Designing a nanobody against a bacterial large polyvalent protein associated domain-containing protein

Target sequence: MSEQKCRKVYVPVNLDVDAEGNIRPRLIRWIDGRVYEIDRLKHKCRAASTKVGGCGIRYTVMIGGHESFLYNEDEKWFVEAKEQCL

Starting nanobody, numbered sequentially: EVQLVESGGGLVQPGGSLRLSCAASGFTFEYYTMGWFRQAPGQEREFVALIRSSDGSTDYSDSAKGRFTISRDNAKNTVYLQMNSLKPEDTGVYFCAAINIFYLGPGDWTVAYWGQGTQVTVSS

Predicted complex (target, then binder):
Amino acid sequence: MSEQKCRKVYVPVNLDVDAEGNIRPRLIRWIDGRVYEIDRLKHKCRAASTKVGGCGIRYTVMIGGHESFLYNEDEKWFVEAKEQCL
Amino acid sequence: EVQLVESGGGLVQPGGSLRLSCAASGFTFEYYTMGWFRQAPGQEREFVALIRSSDGSTDYSDSAKGRFTISRDNAKNTVYLQMNSLKPEDTGVYFCAAINIFYLGPGDWTVAYWGQGTQVTVSS
């Protein structure tokens, strides 16, 4: 599994936005109804996804005990999903 | 607290069979693609089989195809590996894994949770 084929998947998200406008992602809804809860936000920065293309604000979040990337690309949210594991 | 607990390992002669089980708790089992990996002494941990959460479809390593069968029981939160026609080269520690579907970039390991492993020894 050293080489991963990935797919860009735009997803519905649930966000908390505080009074200062700071966004905290809370969960991702998968297309089949599964819900991936975000345990915490670790970091955010402007970044490009070299694996699937696109750029925006990349949120480094904890899902299921592991880091994952969630991108806000001009108010459309996407993840990089490993095709072999879908 | 997340736990993956493997069982069913042991010593078996070449040509024999073993059935491994992995009981999962502390997470929503049916949402995870589950897999088995193995590690022989002095070797890197290698993929054996996976079974997808979405539709139950499976993939196998070349060495496992035709001999091993992965299955899952979502009601029991358990994943199984039926191993037939075992060979000495199948010897190693077998690990249950809950596989992270999200990519995190270069160097990313795909496994969200690992079990502690169960020893399988195939010896003549």
């Amino acid at each position: 599994m050293s080489e991963q084929k990935c797919r860009k998947v735009y997803v519905p998200v649930n966000l908390d936005v505080d009074a200062e406008g700071n966004i905290r992602p809370r969960l991702i809804r998968w297309i089949d109804g599964r819900v991936y809860e975000i345990d915490r936000l670790k970091h955010k920065c402007r970044a490009a996804s070299t694996k699937v293309g696109g750029c925006g604000i990349r949120y480094t979040v904890m899902i299921g005990g592991h880091e994952s990337f969630l991108y806000n690309e001009d108010e459309k949210w996407f993840v990089e999903a490993k095709e072999q594991c879908l | 607290e997340v736990q993956l607990v493997e069982s069913g390992g042991g010593l078996v002669q070449p040509g024999g069979s073993l059935r491994l089980s992995c009981a999962a708790s502390g997470f929503t089992f049916e949402y995870y693609t589950m897999g088995w990996f193995r590690q022989a002494p002095g070797q890197e941990r290698e993929f054996v089989a996976l079974i997808r959460s979405s539709d139950g479809s499976t993939d196998y390593s070349d060495s496992a195809k035709g001999r091993f069968t992965i299955s899952r029981d979502n009601a029991k939160n358990t994943v199984y590996l039926q191993m037939n026609s075992l060979k000495p080269e199948d010897t190693g520690v077998y690990f249950c894994a809950a596989i992270n579907i999200f990519y995190l970039g270069p160097g990313d390991w795909t496994v969200a949770y690992w079990g502690q492993g169960t020893q399988v020894t195939v010896s003549s």

All structures and binding effects described here were computed, not measured.

Round 1 tried A112N in the nanobody's CDR3, where Ala112 lay against target His66 and hydrogen-bonded to it through the backbone. Put simply, the change was predicted to tighten binding, and it entered the working design. Asn112 hydrogen-bonded to target His66 and Lys82, suggesting that an amide suited these polar neighbors better than a methyl group.

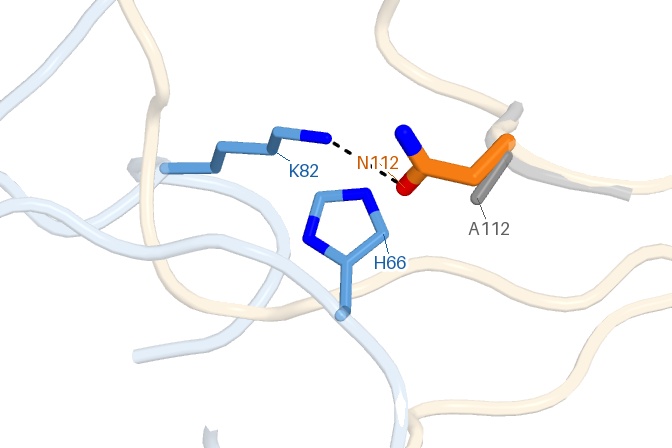
A112N with target His66 and Lys82; close-ups show old side chains in gray, new ones in orange and target residues in blue. Only one of the repeated predictions is pictured each time, with dashes for its possible hydrogen bonds; a bond that most other predictions lack is treated as absent in the text.

Round 2 tried I101E. In CDR3, Ile101 touched target Trp30, Tyr36 and Cys85 and paired backbones with Lys82. The change seemed, in the model, strongly unfavorable to binding and was dropped. No reliable pose emerged, possibly because a charge is costly to bury among hydrophobic groups.

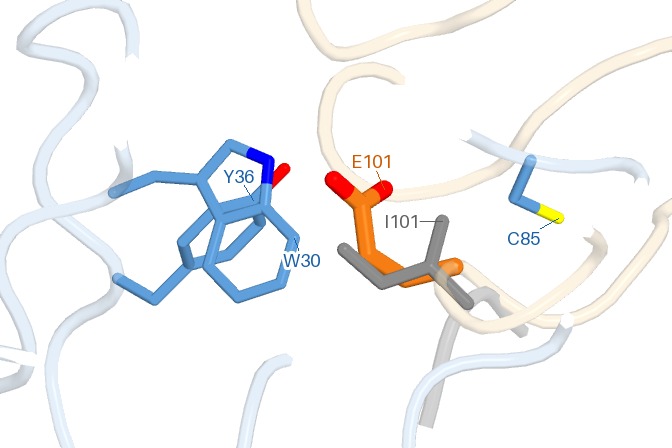
I101E with target Trp30, Tyr36 and Cys85.

Round 3 tried F102P/T110E in CDR3. Phe102 nestled among target Trp30, Tyr36, Ile63, Ser68 and Val79, while Thr110 hydrogen-bonded to target Gln4 and Lys82. Under this variant, predicted binding was heavily disfavored, and neither change was kept. The nanobody could not be placed with confidence; losing the aromatic ring was a plausible cause, though either change could have contributed.

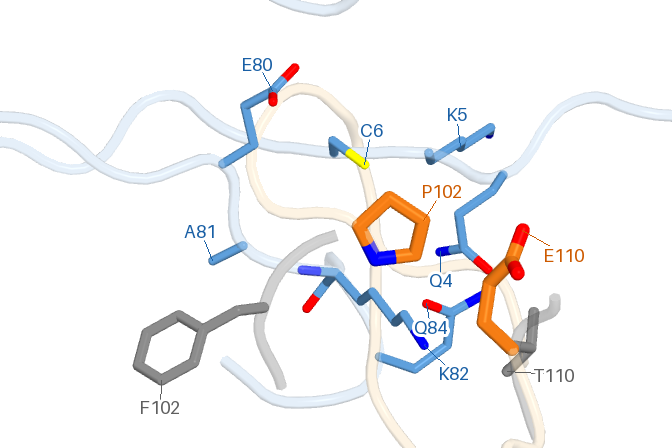
F102P/T110E with target Gln4, Glu80 and Lys82.

Round 4 tried S54I in CDR2, where Ser54 only grazed target Trp30, Asp32, Arg34 and Cys85. This amounted to a predicted upgrade and joined the working design. Ile54 rested against target Trp30, probably covering nonpolar surface that serine left open. Elsewhere, binder Glu30 gained a backbone hydrogen bond to target Arg34.

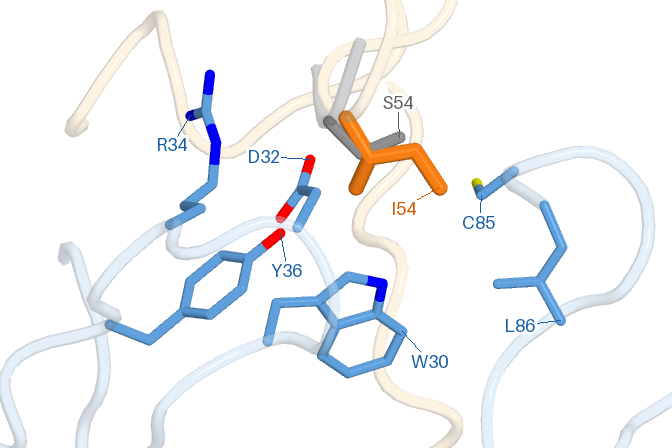
S54I with target Trp30, Asp32 and Arg34.

Round 5 tried N100L/F102L in CDR3. Asn100 touched target His66 and bonded through its backbone to Lys82; Phe102 contacted target Tyr36, Ile63, Ser68 and Val79. In short, the pair was expected to bind much less tightly and was discarded. Leu100 kept the backbone bond but left His66, and Leu102 reached only Ile63 and Val79. Hydrophobic character alone was apparently insufficient at one or both positions.

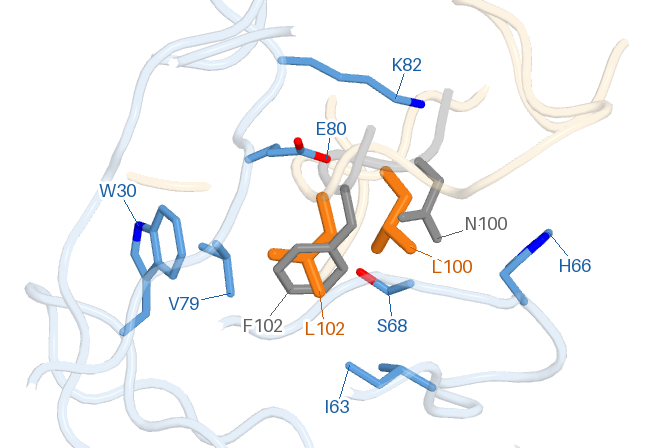
N100L/F102L with target Ile63, His66, Val79 and Lys82.

Round 6 tried F102H/N112P, replacing the same phenylalanine and the asparagine bonded to target Lys82. The pair appeared highly unfavorable to computed binding and was rejected. No dependable pose resulted. Histidine is more polar than phenylalanine, and proline cannot donate a hydrogen bond, so either might have been responsible.

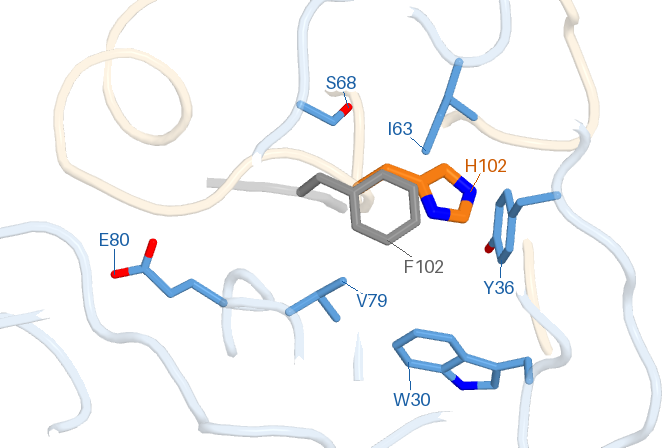
F102H with target Tyr36, Ile63 and Val79.

Round 7 tried R52Q in CDR2. Arg52 hydrogen-bonded to the target backbone at Gln84 and Leu86 and lay along Cys85 and Leu86. With glutamine, the modelled interaction was strongly disfavored, so arginine stayed. The pose was uncertain; perhaps the shorter, neutral side chain could not hold the end of the target chain.

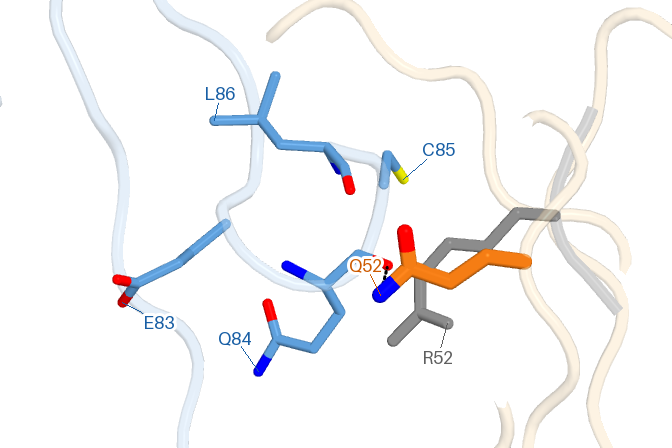
R52Q with target Gln84, Cys85 and Leu86.

Round 8 tried F102P alone, removing the ring that met target Tyr36, Ile63, Ser68 and Val79. This counted as a large predicted downgrade and was set aside. No convincing complex formed in the model. Proline probably failed to fill the ring's space and may also have distorted the loop.

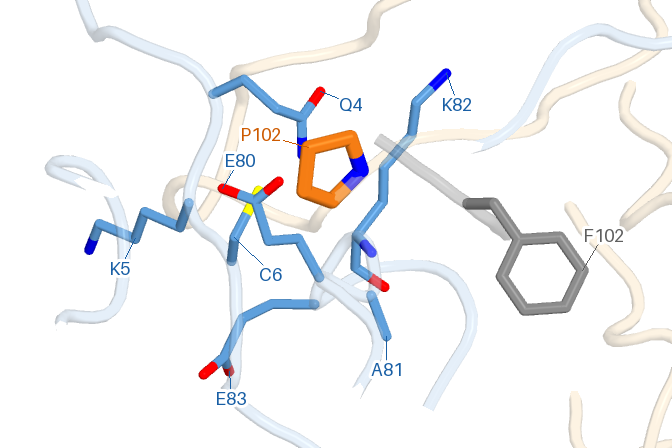
F102P with target Glu80, Ala81 and Lys82.

Round 9 tried L104H/D108E in CDR3. Leu104 lay on the target strand at Glu67, Ser68 and Phe69, and Asp108 formed a salt bridge with target Lys82. Simply stated, the pair was predicted to bind more tightly, and both changes were carried forward. His104 kept the same neighbors, while Glu108 retained the bridge, pressed against Lys82 and hydrogen-bonded to target His66. Glutamate's longer reach may have helped, but neither change was tested alone.

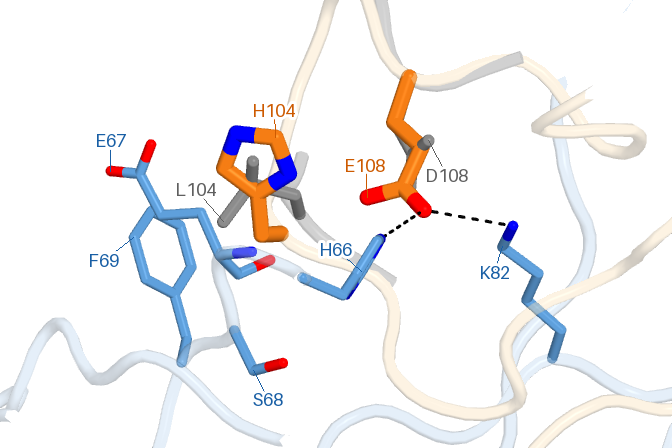
L104H/D108E with target His66, Glu67, Phe69 and Lys82.

Round 10 tried F102P in the updated working design, where Phe102 also touched target Ile28. The change again seemed very unfavorable to predicted binding and was dropped. The pose was unresolved, suggesting that the revised loop still depended on phenylalanine.

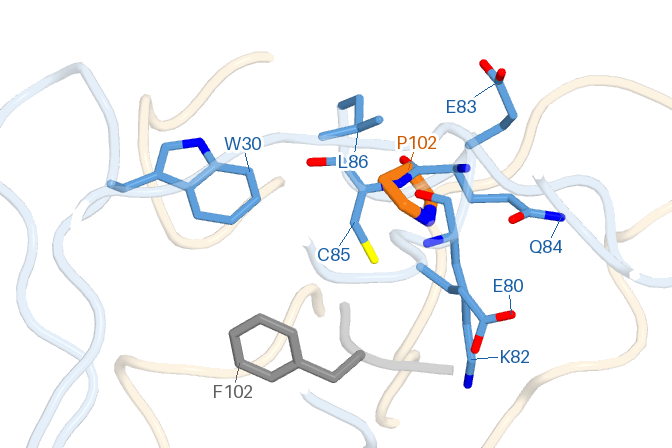
F102P with target Trp30, Glu80 and Lys82.

Round 11 tried T28S/I101Y. Thr28 in CDR1 merely brushed target Gly64, whereas Ile101 sat among target Trp30, Tyr36, Ala81 and Cys85. Under these changes, computed binding was sharply disfavored, and neither was retained. No trustworthy pose emerged. Crowding by the bulky tyrosine seemed the likelier cause, although it was not isolated.

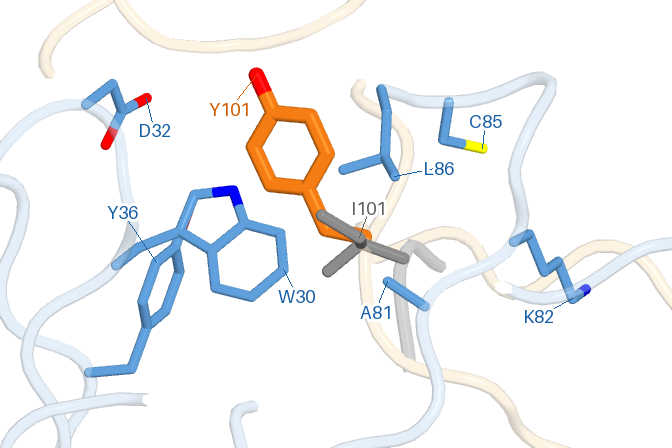
I101Y with target Trp30, Tyr36, Ala81 and Cys85.

Round 12 tried Y32F/Y103H. Tyr32 in CDR1 skimmed target Gly64 and His66; Tyr103 in CDR3 contacted target Gln4, Cys6, Lys51 and Glu80, pairing backbones with the last. The result was a predicted downgrade, and the working design stood. Phe32 settled against His66, while His103 added a hydrogen bond to Glu80 but lost Gln4. The smaller ring may have covered too little surface, though binder Asn100 also lost a hydrogen bond to target His66.

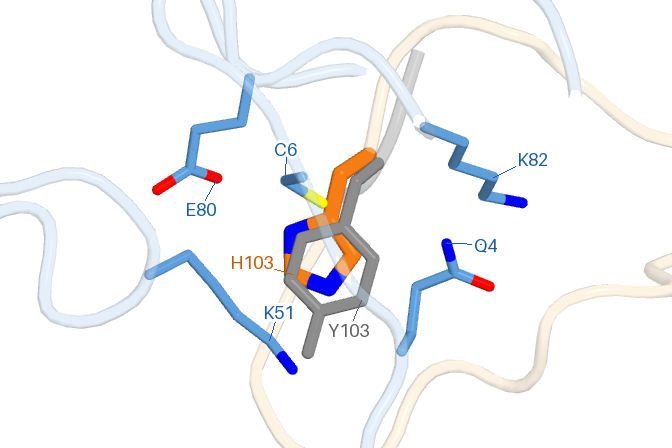
Y103H with target Gln4, Cys6, Lys51 and Glu80.

Round 13 tried T28S/N112Y. Thr28 scarcely reached target Gly64, while Asn112 hydrogen-bonded to target His66 and Lys82. In plain terms, much weaker binding was predicted, and the pair was discarded. The nanobody's placement was uncertain; tyrosine may have been too large for asparagine's polar site, though a cost from Ser28 could not be excluded.

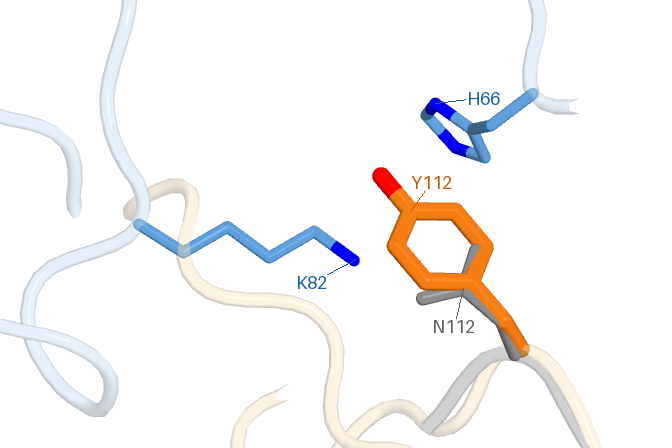
N112Y with target His66 and Lys82.

Round 14 tried Y103W/T110D. Tyr103 lay against target Gln4, Cys6, Lys51 and Glu80; Thr110 hydrogen-bonded to target Gln4 and Lys82 and touched Gln84. The combination appeared strongly unfavorable to modelled binding and was rejected. Trp103 kept tyrosine's partners and added Lys82, but Asp110 almost lost touch with the target. That pointed toward position 110 without proving it responsible.

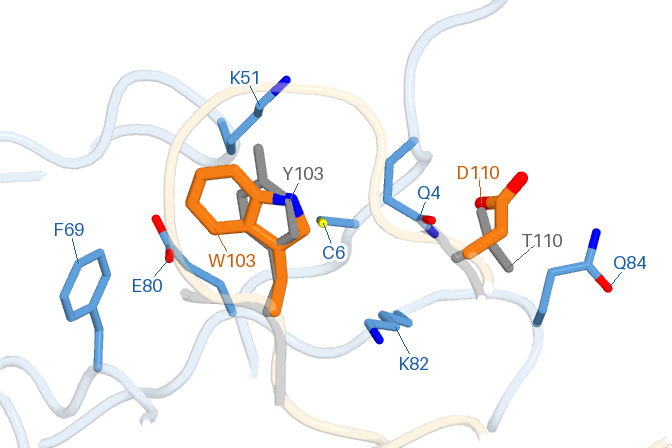
Y103W/T110D with target Gln4, Glu80, Lys82 and Gln84.

Round 15 tried Y31M/F102H. Tyr31 in CDR1 touched target Tyr36, Ile63 and Gly64 and hydrogen-bonded to the Glu37 backbone; Phe102 occupied the adjoining hydrophobic patch. With this pair, the predicted interaction was greatly disfavored, and both were dropped. No reliable pose was found, perhaps because both rings covering target Tyr36 and Ile63 had been replaced.

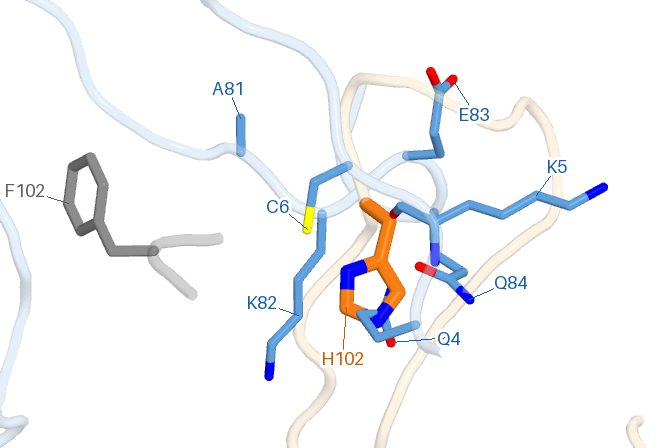
F102H with target Ala81, Lys82 and Glu83.

Round 16 tried I99E in CDR3, where Ile99 touched target Cys85. This was a major downgrade in predicted binding and was not kept. Glu99 retained Cys85, reached target Lys82 and hydrogen-bonded to Gln84, so its own contacts did not explain the result. Partial burial of its charge may have mattered, as may the loss of binder Trp109's backbone bond to target Lys82.

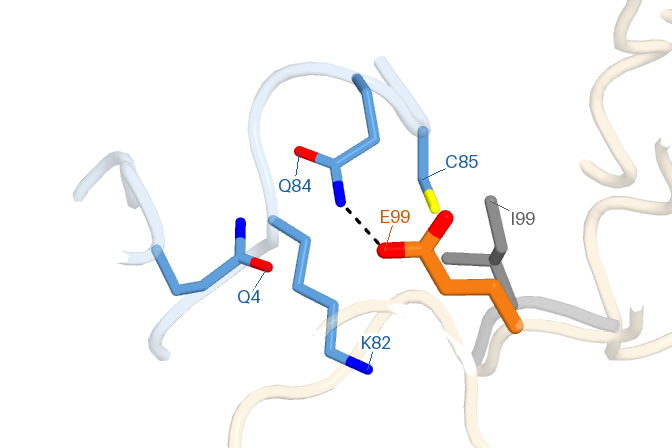
I99E with target Lys82, Gln84 and Cys85.

The best design carried S54I/L104H/D108E/A112N and was predicted to bind far better than the starting nanobody, with a confidently modelled interface.

Final sequence: EVQLVESGGGLVQPGGSLRLSCAASGFTFEYYTMGWFRQAPGQEREFVALIRSIDGSTDYSDSAKGRFTISRDNAKNTVYLQMNSLKPEDTGVYFCAAINIFYHGPGEWTVNYWGQGTQVTVSS

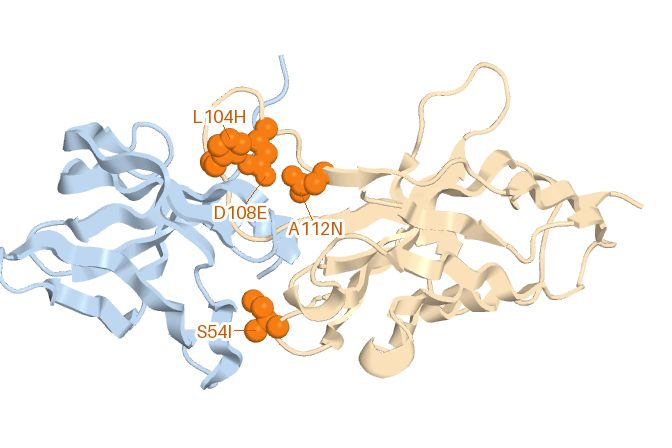
The final complex, with the target pale blue, the binder pale orange and the changed side chains as orange spheres.

Overall, the predictions favored a binder with a hydrophobic center: Ile101 and Phe102 over the target surface around Trp30, Tyr36, Ile63 and Val79, flanked by binder Ile54 and Ile99. Around it they favored polar side chains with enough reach, namely Arg52 for the target's terminal backbone, and Glu108 and Asn112 for target His66 and Lys82. Support for Glu108 and His104, and for keeping binder Tyr31, Asn100, Tyr103 and Thr110, came only from paired changes. The clearest things to avoid were glutamate at binder position 99 or 101, proline at 102 and glutamine at 52.